# Substitutions in a minibinder designed against a PadR family regulator

The starting design is a helical, 93-residue minibinder directed at a DNA-binding PadR family transcriptional regulator from Acidobacteriota.

Target: MSDEVKLSHTAAMILQAVNIGYLYGFSVMELTGLPSGTVYPALRRLERDGLIRSQWEKQSLADEELRPPRKYYKLTRTGERAIVVVLKRYPLLAKLTPASEESLSKELPA

Starting design: EEFSEEEKKEIKRIADAAVDYAFESLGVSDDYSPEQKKKIKEKAKSFFEWFLLRKANATGLQIEKLIEWAEKNFYDRSFLRALFDYLFNKLDD

The two are predicted to dock like this:
């Protein structure tokens, strides 16, 4: 009866941020209000646990934007199943601001 | 092919200033202990130097143009966020 995937509220919030399109560490920080010292280790743990997968931006894209490449994240199929459990346990996470981050992820207000 | 010692010194100065500015402007200083901050600053300085040298080699810019470009971009929050995102992801790799 207990959730098969046990995530803290913090980890669940970060997983949901990725689920709704906040694919970069700083974007997750801005959505959740969590500091970098919380967000980046949590992203690493979620990837280690198989709930998300990371990929670096193509170097050609980063060069076009005149900046270093960023690491972005996507849910795995295990992460997609975990989101269902997360939203049952923490229903208010469904109310995080939905947005497509992919096309607008270059800059967010600090 | 290689920058002179004088040019390397100037690149190092710019990297040092950019790291200090980025810590304040991005609000990351409140996330870490003093020991963590020192380590992050050392890595960031080396990374900023590396990035500037790589940019110069890729574009063929002379050092004066590289300095001008760096001073313009090191006040750009999007650019600084990308630099620190890269650094934060590399610290534990």
């Amino acid at each position: 009866m207990s959730d098969e995937v046990k995530l803290s509220h913090t980890a669940a919030m970060i997983l949901q941020a990725v689920n709704i399109g906040y694919l970069y560490g700083f974007s997750v920080m801005e959505l959740t209000g969590l500091p970098s010292g919380t967000v980046y280790p949590a992203l690493r743990r979620l990837e280690r646990d198989g709930l998300i997968r990371s990929q670096w931006e193509k170097q050609s894209l980063a060069d076009e934007e005149l900046r270093p490449p960023r690491k972005y994240y996507k849910l795995t199929r295990t992460g997609e199943r975990a989101i269902v459990v997360v939203l049952k346990r923490y229903p208010l996470l469904a109310k995080l601001t939905p947005a497509s981050e992919e096309s607008l992820s270059k800059e967010l207000p600090a | 092919e290689e920058f002179s010692e004088e040019e390397k010194k100037e690149i190092k100065r710019i990297a040092d200033a950019a790291v200090d500015y980025a810590f304040e402007s991005l609000g990351v200083s409140d996330d870490y202990s003093p020991e963590q901050k020192k380590k992050i600053k050392e890595k960031a300085k080396s990374f900023f130097e590396w990035f500037l040298l790589r940019k110069a080699n890729a574009t063929g810019l002379q050092i004066e143009k590289l300095i001008e470009w760096a001073e313009k971009n090191f006040y750009d929050r999007s650019f600084l966020r990308a630099l620190f995102d890269y650094l934060f992801n590399k610290l534990d790799d």

Binder helix 4 runs from the target's 66–70 loop across F26, Y40 and W56 to R44. Helix 2 also meets that loop, while binder loop residues D31 and Y32 lie against target residues 35–37. All structures and binding effects here are model predictions, not experimental findings.

Each design is made from, and compared with, the best one so far, called the template. Substituted positions belong to the binder, and the residues they contact belong to the target.

## 1. Y32H+F51W

Loop residue Y32 hydrogen-bonds to S36 and touches G37, while F51 in helix 2 rests against R67. When Y32H+F51W is introduced, the predicted complex is no different in strength, and the template stands. H32 reproduces the tyrosine's contacts and W51 shifts to L66, so the new rings appear to offer an even exchange.

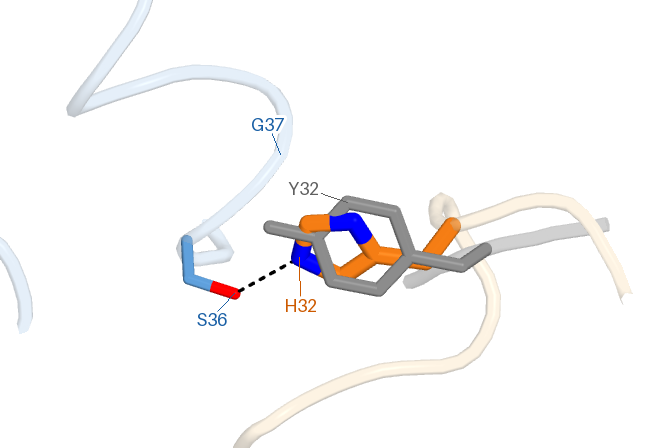
Y32H beside target S36 and G37, with the old side chain gray, the new one orange and target residues blue. Each close-up shows one of several predicted models, with close polar atoms joined by dashes; some don't hold up in repeat predictions, and the text doesn't count them.

## 2. R81K+D92Y

In helix 4, R81 lies against F26 and forms a salt bridge with E30, and D92 pairs with R44. By the model's reckoning, the variant is a stronger binder, and it becomes the template. K81 keeps both partners. Y92 gives up the salt bridge but lies across S36, G37, Y40 and P41, hydrogen-bonding to S36 and the G37 backbone. This broader coverage probably explains the gain, although neither substitution is tested alone.

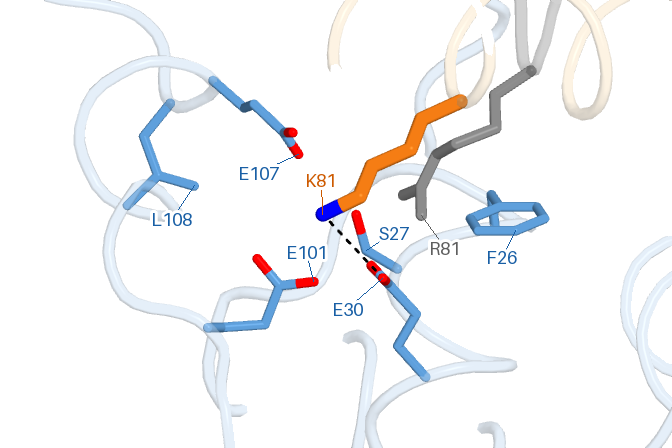
R81K with target F26, S27 and E30.

## 3. L83F+N89L

L83 contacts P68, and N89 sits among Y40, W56 and K71 with a hydrogen bond to Y73. With L83F+N89L, the modelled complex seems just as tightly bound, so neither is kept. F83 still meets P68, while L89 retains the packing without the hydrogen bond. A nonpolar side chain among aromatic neighbors may offset that loss.

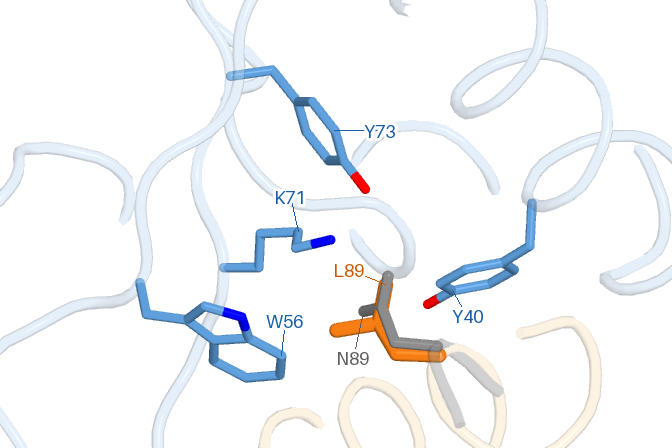
N89L among target Y40, W56, K71 and Y73.

## 4. F51M+R54Y

In the template, F51 only grazes L66 and R67, and R54 forms a salt bridge with D63. When F51M+R54Y is introduced, predicted binding is far weaker, and the pair is discarded. The variant cannot be placed reliably on the target, so its contacts are unknown. Losing the charge opposite D63 is a plausible contributor.

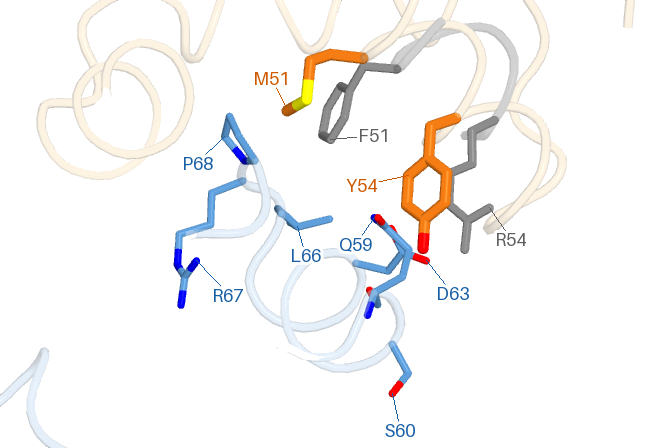
R54Y and F51M overlaid on the template's pose, near target Q59, D63, L66 and R67.

## 5. Y32F+A82I

Y32 hydrogen-bonds to the side chain and backbone of S36, and A82 touches R67 and R70. The model rates this variant a stronger binder, making it the new template. F32 loses those bonds and only brushes S36, whereas I82 adds P68 to the alanine's contacts. Fuller nonpolar packing against the target loop may outweigh the lost polar contacts.

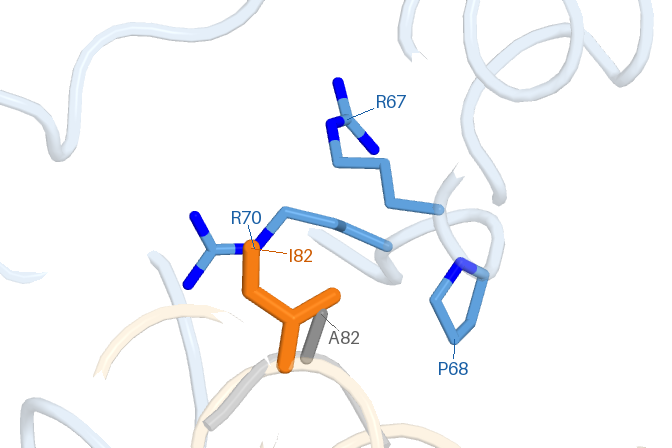
A82I against target R67, P68 and R70.

## 6. L83H+D93R

L83 rests on P68, and the terminal D93 is marginally in contact with R44. With L83H+D93R, the modelled complex seems far more loosely bound, and the template is retained. No dependable binding geometry emerges. Histidine may be too polar for the proline contact, arginine may be repelled by R44, or both.

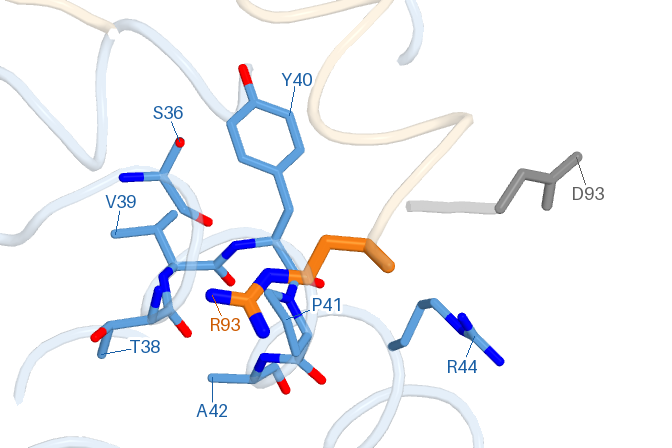
D93R overlaid on the template's pose, near target Y40, P41 and R44.

## 7. W50R+D93E

W50 in helix 2 lies against Q59, and D93 sits at the fringe of R44. When W50R+D93E is introduced, the predicted complex is tighter, and both substitutions are carried forward. R50 has no persistent partner and E93 still only skims R44, although binder R54 gains packing against D63. These contacts do not readily explain the improvement.

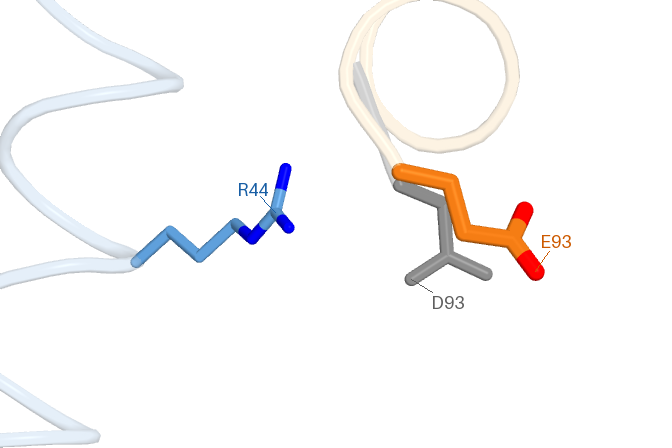
D93E near target R44.

## 8. F51Y+D85Q

F51 contacts L66 and R67. D85 lies against F26 and hydrogen-bonds to Y40 and the backbone of G25 and F26. By the model's reckoning, the variant is a much weaker binder, and it is dropped. Y51 keeps only L66, while Q85 touches Y24 and F26 but makes none of the hydrogen bonds. A short carboxylate suits the backbone NH groups at the start of a helix, so its removal is the likelier cause.

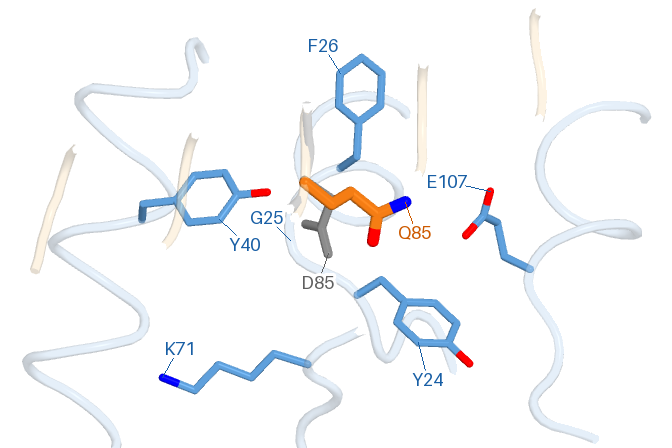
D85Q with target Y24, G25, F26 and Y40.

## 9. K55A+S78R

K55 grazes L66, and S78 has no consistent target contact. With K55A+S78R, the modelled complex seems as tightly bound as before, and the template stays. A55 makes no lasting contact, and R78 brings a positive charge close to R70. Both positions are peripheral, which may leave room for solvent to screen the repulsion.

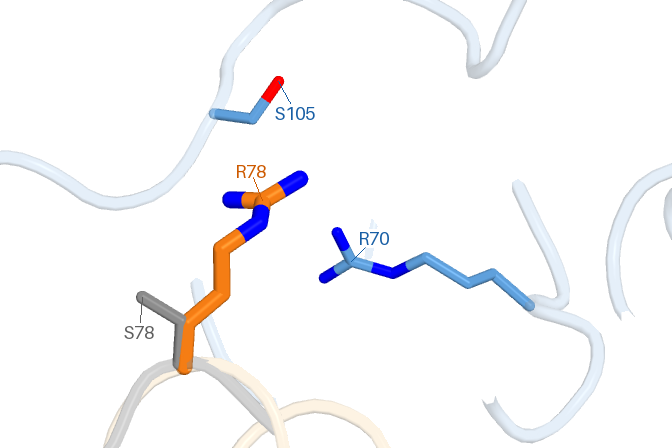
S78R near target R70 and S105.

## 10. I82Y+F88L

I82 meets R67, P68 and R70, while F88 spans F26, M29, S36 and Y40. When I82Y+F88L is introduced, predicted binding is essentially unchanged, and the pair is not adopted. Y82 preserves the loop contacts, but L88 reaches only S36 and Y40. Either the smaller side chain is adequate or the tyrosine compensates for it.

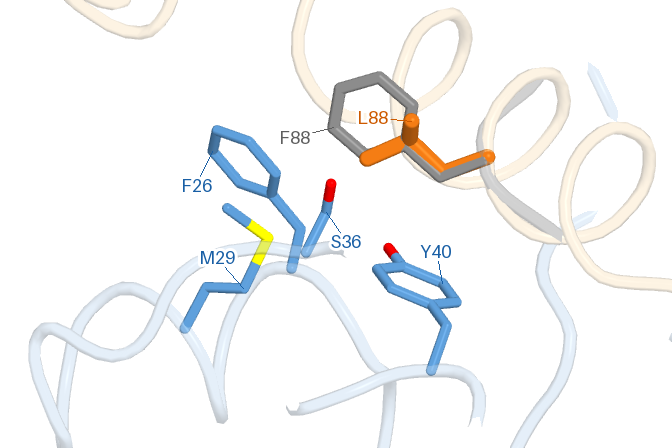
F88L with target F26, M29, S36 and Y40.

## 11. R54H+I82L

R54 touches Q59 and forms its salt bridge with D63, and I82 sits against R67, P68 and R70. The model makes this variant a weaker binder, so the template is kept. H54 hydrogen-bonds to D63 but loses the salt bridge and Q59. Since L82 keeps its partners and adds Y24, the shorter, largely neutral histidine is the more likely liability.

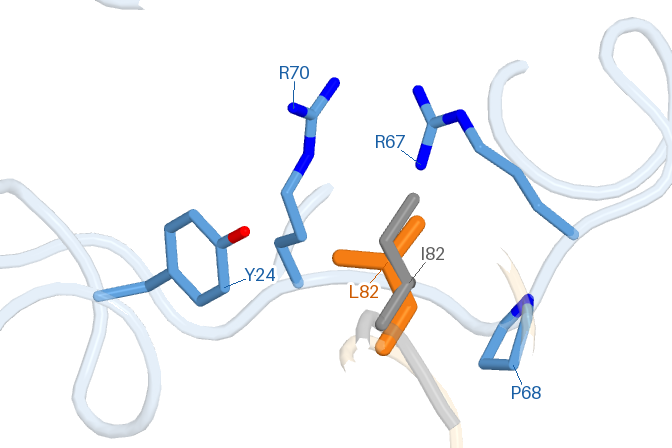
I82L against target Y24, R67, P68 and R70.

## 12. F79D+I82Q

F79 and I82 both cover R67 and P68, with I82 also reaching R70. With F79D+I82Q, the modelled complex seems much more loosely bound, and the design is set aside. The binder shifts on the target, D79 finds no stable partner and Q82 retains only R70. Despite its arginines, this loop appears to need nonpolar surface against it.

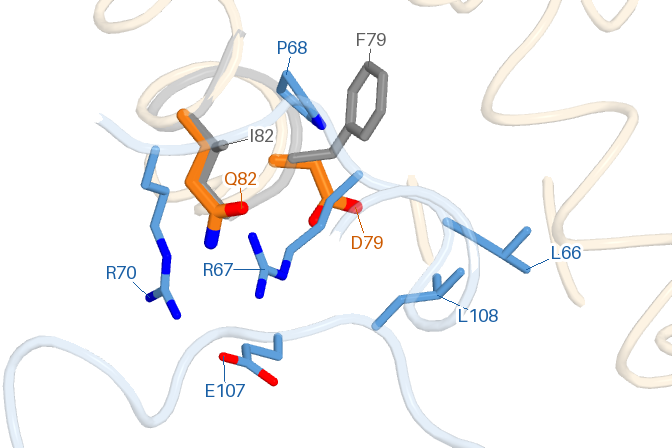
I82Q and F79D beside target L66, R67, P68 and R70.

## 13. I82W+Y92T

I82 adjoins R67, P68 and R70, and Y92 covers S36, G37, Y40 and P41. When I82W+Y92T is introduced, the predicted complex is weaker, and the template stands. W82 holds the same loop contacts. T92 keeps Y40, P41 and a main-chain hydrogen bond to R44, but loses S36 and G37. Threonine's short reach probably matters, although tryptophan's bulk may contribute.

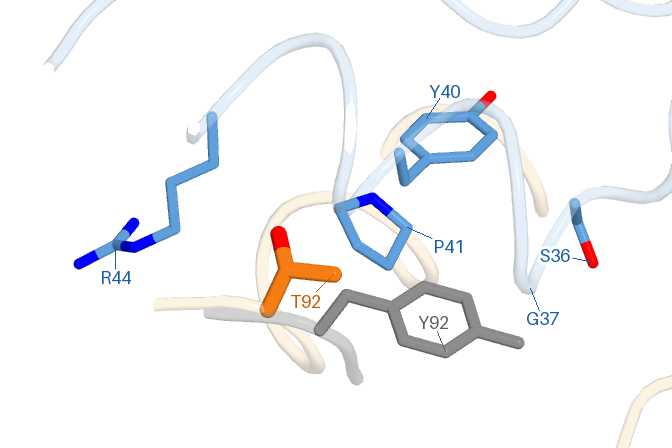
Y92T with target S36, G37, Y40, P41 and R44.

## 14. R54Y+N57R

R54 engages Q59 and D63, whereas N57 has no regular partner. By the model's reckoning, the variant binds more weakly, and it is not kept. Y54 touches D63 without a salt bridge, and R57 remains out of steady contact. Together with designs 4 and 11, this suggests that the positive charge is useful specifically at position 54.

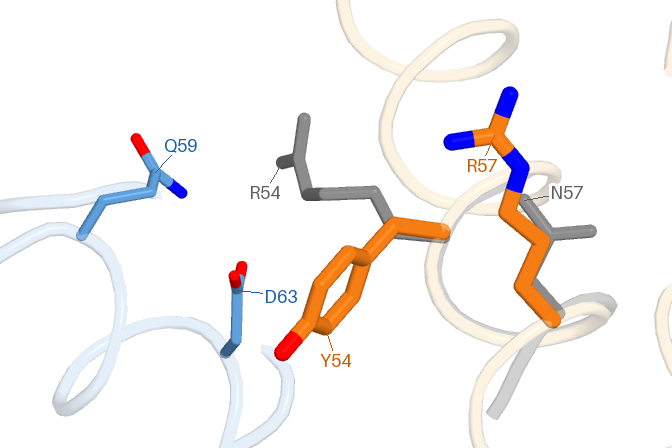
R54Y and N57R near target Q59 and D63.

## 15. D31F+K81L

D31 touches P35, and K81 lies along F26 while pairing with E30. With D31F+K81L, the modelled complex seems more loosely bound, leaving the template in place. F31 gains no new partner, and L81 keeps F26 but loses E30. Lysine and arginine both offer an aliphatic stem and a charged tip, and the missing charge plausibly explains the decline.

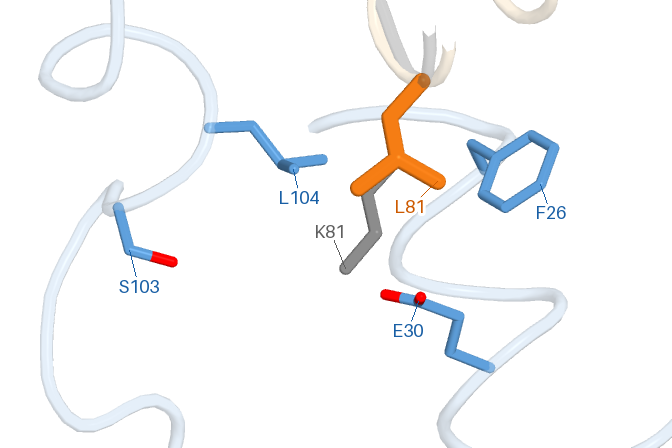
K81L with target F26 and E30.

## 16. F79Y+F84L

F79 rests against R67 and P68, and F84 against F26. When F79Y+F84L is introduced, the predicted complex is about as tight, and the template is unchanged. Both new side chains keep those partners. Unlike aspartate, tyrosine preserves the ring at position 79, and leucine seems to supply enough nonpolar surface at 84.

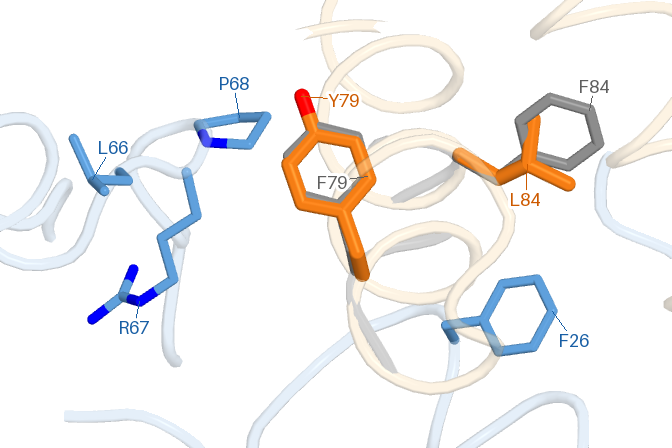
F79Y and F84L with target F26, L66, R67 and P68.

## 17. L26M+F88I

Binder L26, in helix 1, touches target F26, and F88 contacts F26, M29, S36 and Y40. The model ranks the variant as a weaker binder, and it is discarded. M26 keeps its contact, but I88 reaches only Y40, and binder Y92 loses its hold on S36. Because leucine is tolerated at 88 in design 10, isoleucine's β-branched shape may matter more than its size.

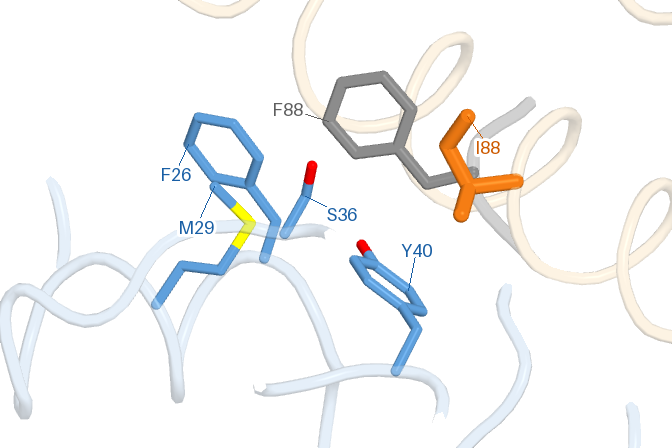
F88I with target F26, M29, S36 and Y40.

## 18. F47W+F51S

In helix 2, F47 meets P68, and F51 meets L66 and R67. With F47W+F51S, the modelled complex seems just as tightly bound, and the template is retained. S51 has no sustained contact, while W47 extends to R67. Position 51 may contribute little, or the larger ring at 47 may cover for it.

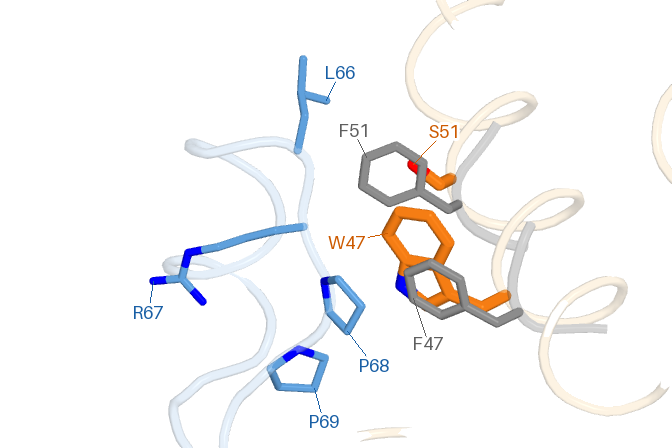
F47W and F51S beside target L66, R67, P68 and P69.

## The final design

The best overall is design 7, which carries Y32F+W50R+R81K+A82I+D92Y+D93E. It is predicted to bind far better than the starting design, with a confidently modelled interface.

Final design: EEFSEEEKKEIKRIADAAVDYAFESLGVSDDFSPEQKKKIKEKAKSFFERFLLRKANATGLQIEKLIEWAEKNFYDRSFLKILFDYLFNKLYE

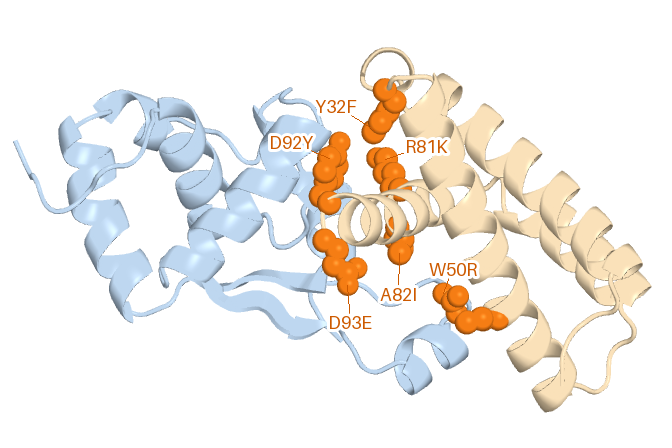
The final complex, with the target pale blue, the binder pale orange and side chains that differ from the start as orange spheres.

## What the predictions favor

Because every design changes two positions, single-residue preferences are inferences. Helix 4 carries most of the interface. The predictions favor a short carboxylate at binder position 85 for target G25, F26 and Y40, and tyrosine at 92 for the surface from S36 to P41. Position 88 suits phenylalanine or leucine, and 84 needs only a comparable nonpolar group against F26. Binder Y86 and N89 adjoin target W56, with leucine tolerated at 89.

The target loop around P68 favors hydrophobic cover: an aromatic ring at binder positions 47 and 79, isoleucine or perhaps tyrosine at 82, and leucine or phenylalanine at 83. Positive charges are favored at 54 and 81, opposite target D63 and E30.

The changes to avoid are those that remove these charges, replace D85, shorten Y92, put isoleucine at 88, or set small or strongly polar side chains at 79, 82 and 83. Arginine at 93, beside target R44, is also suspect.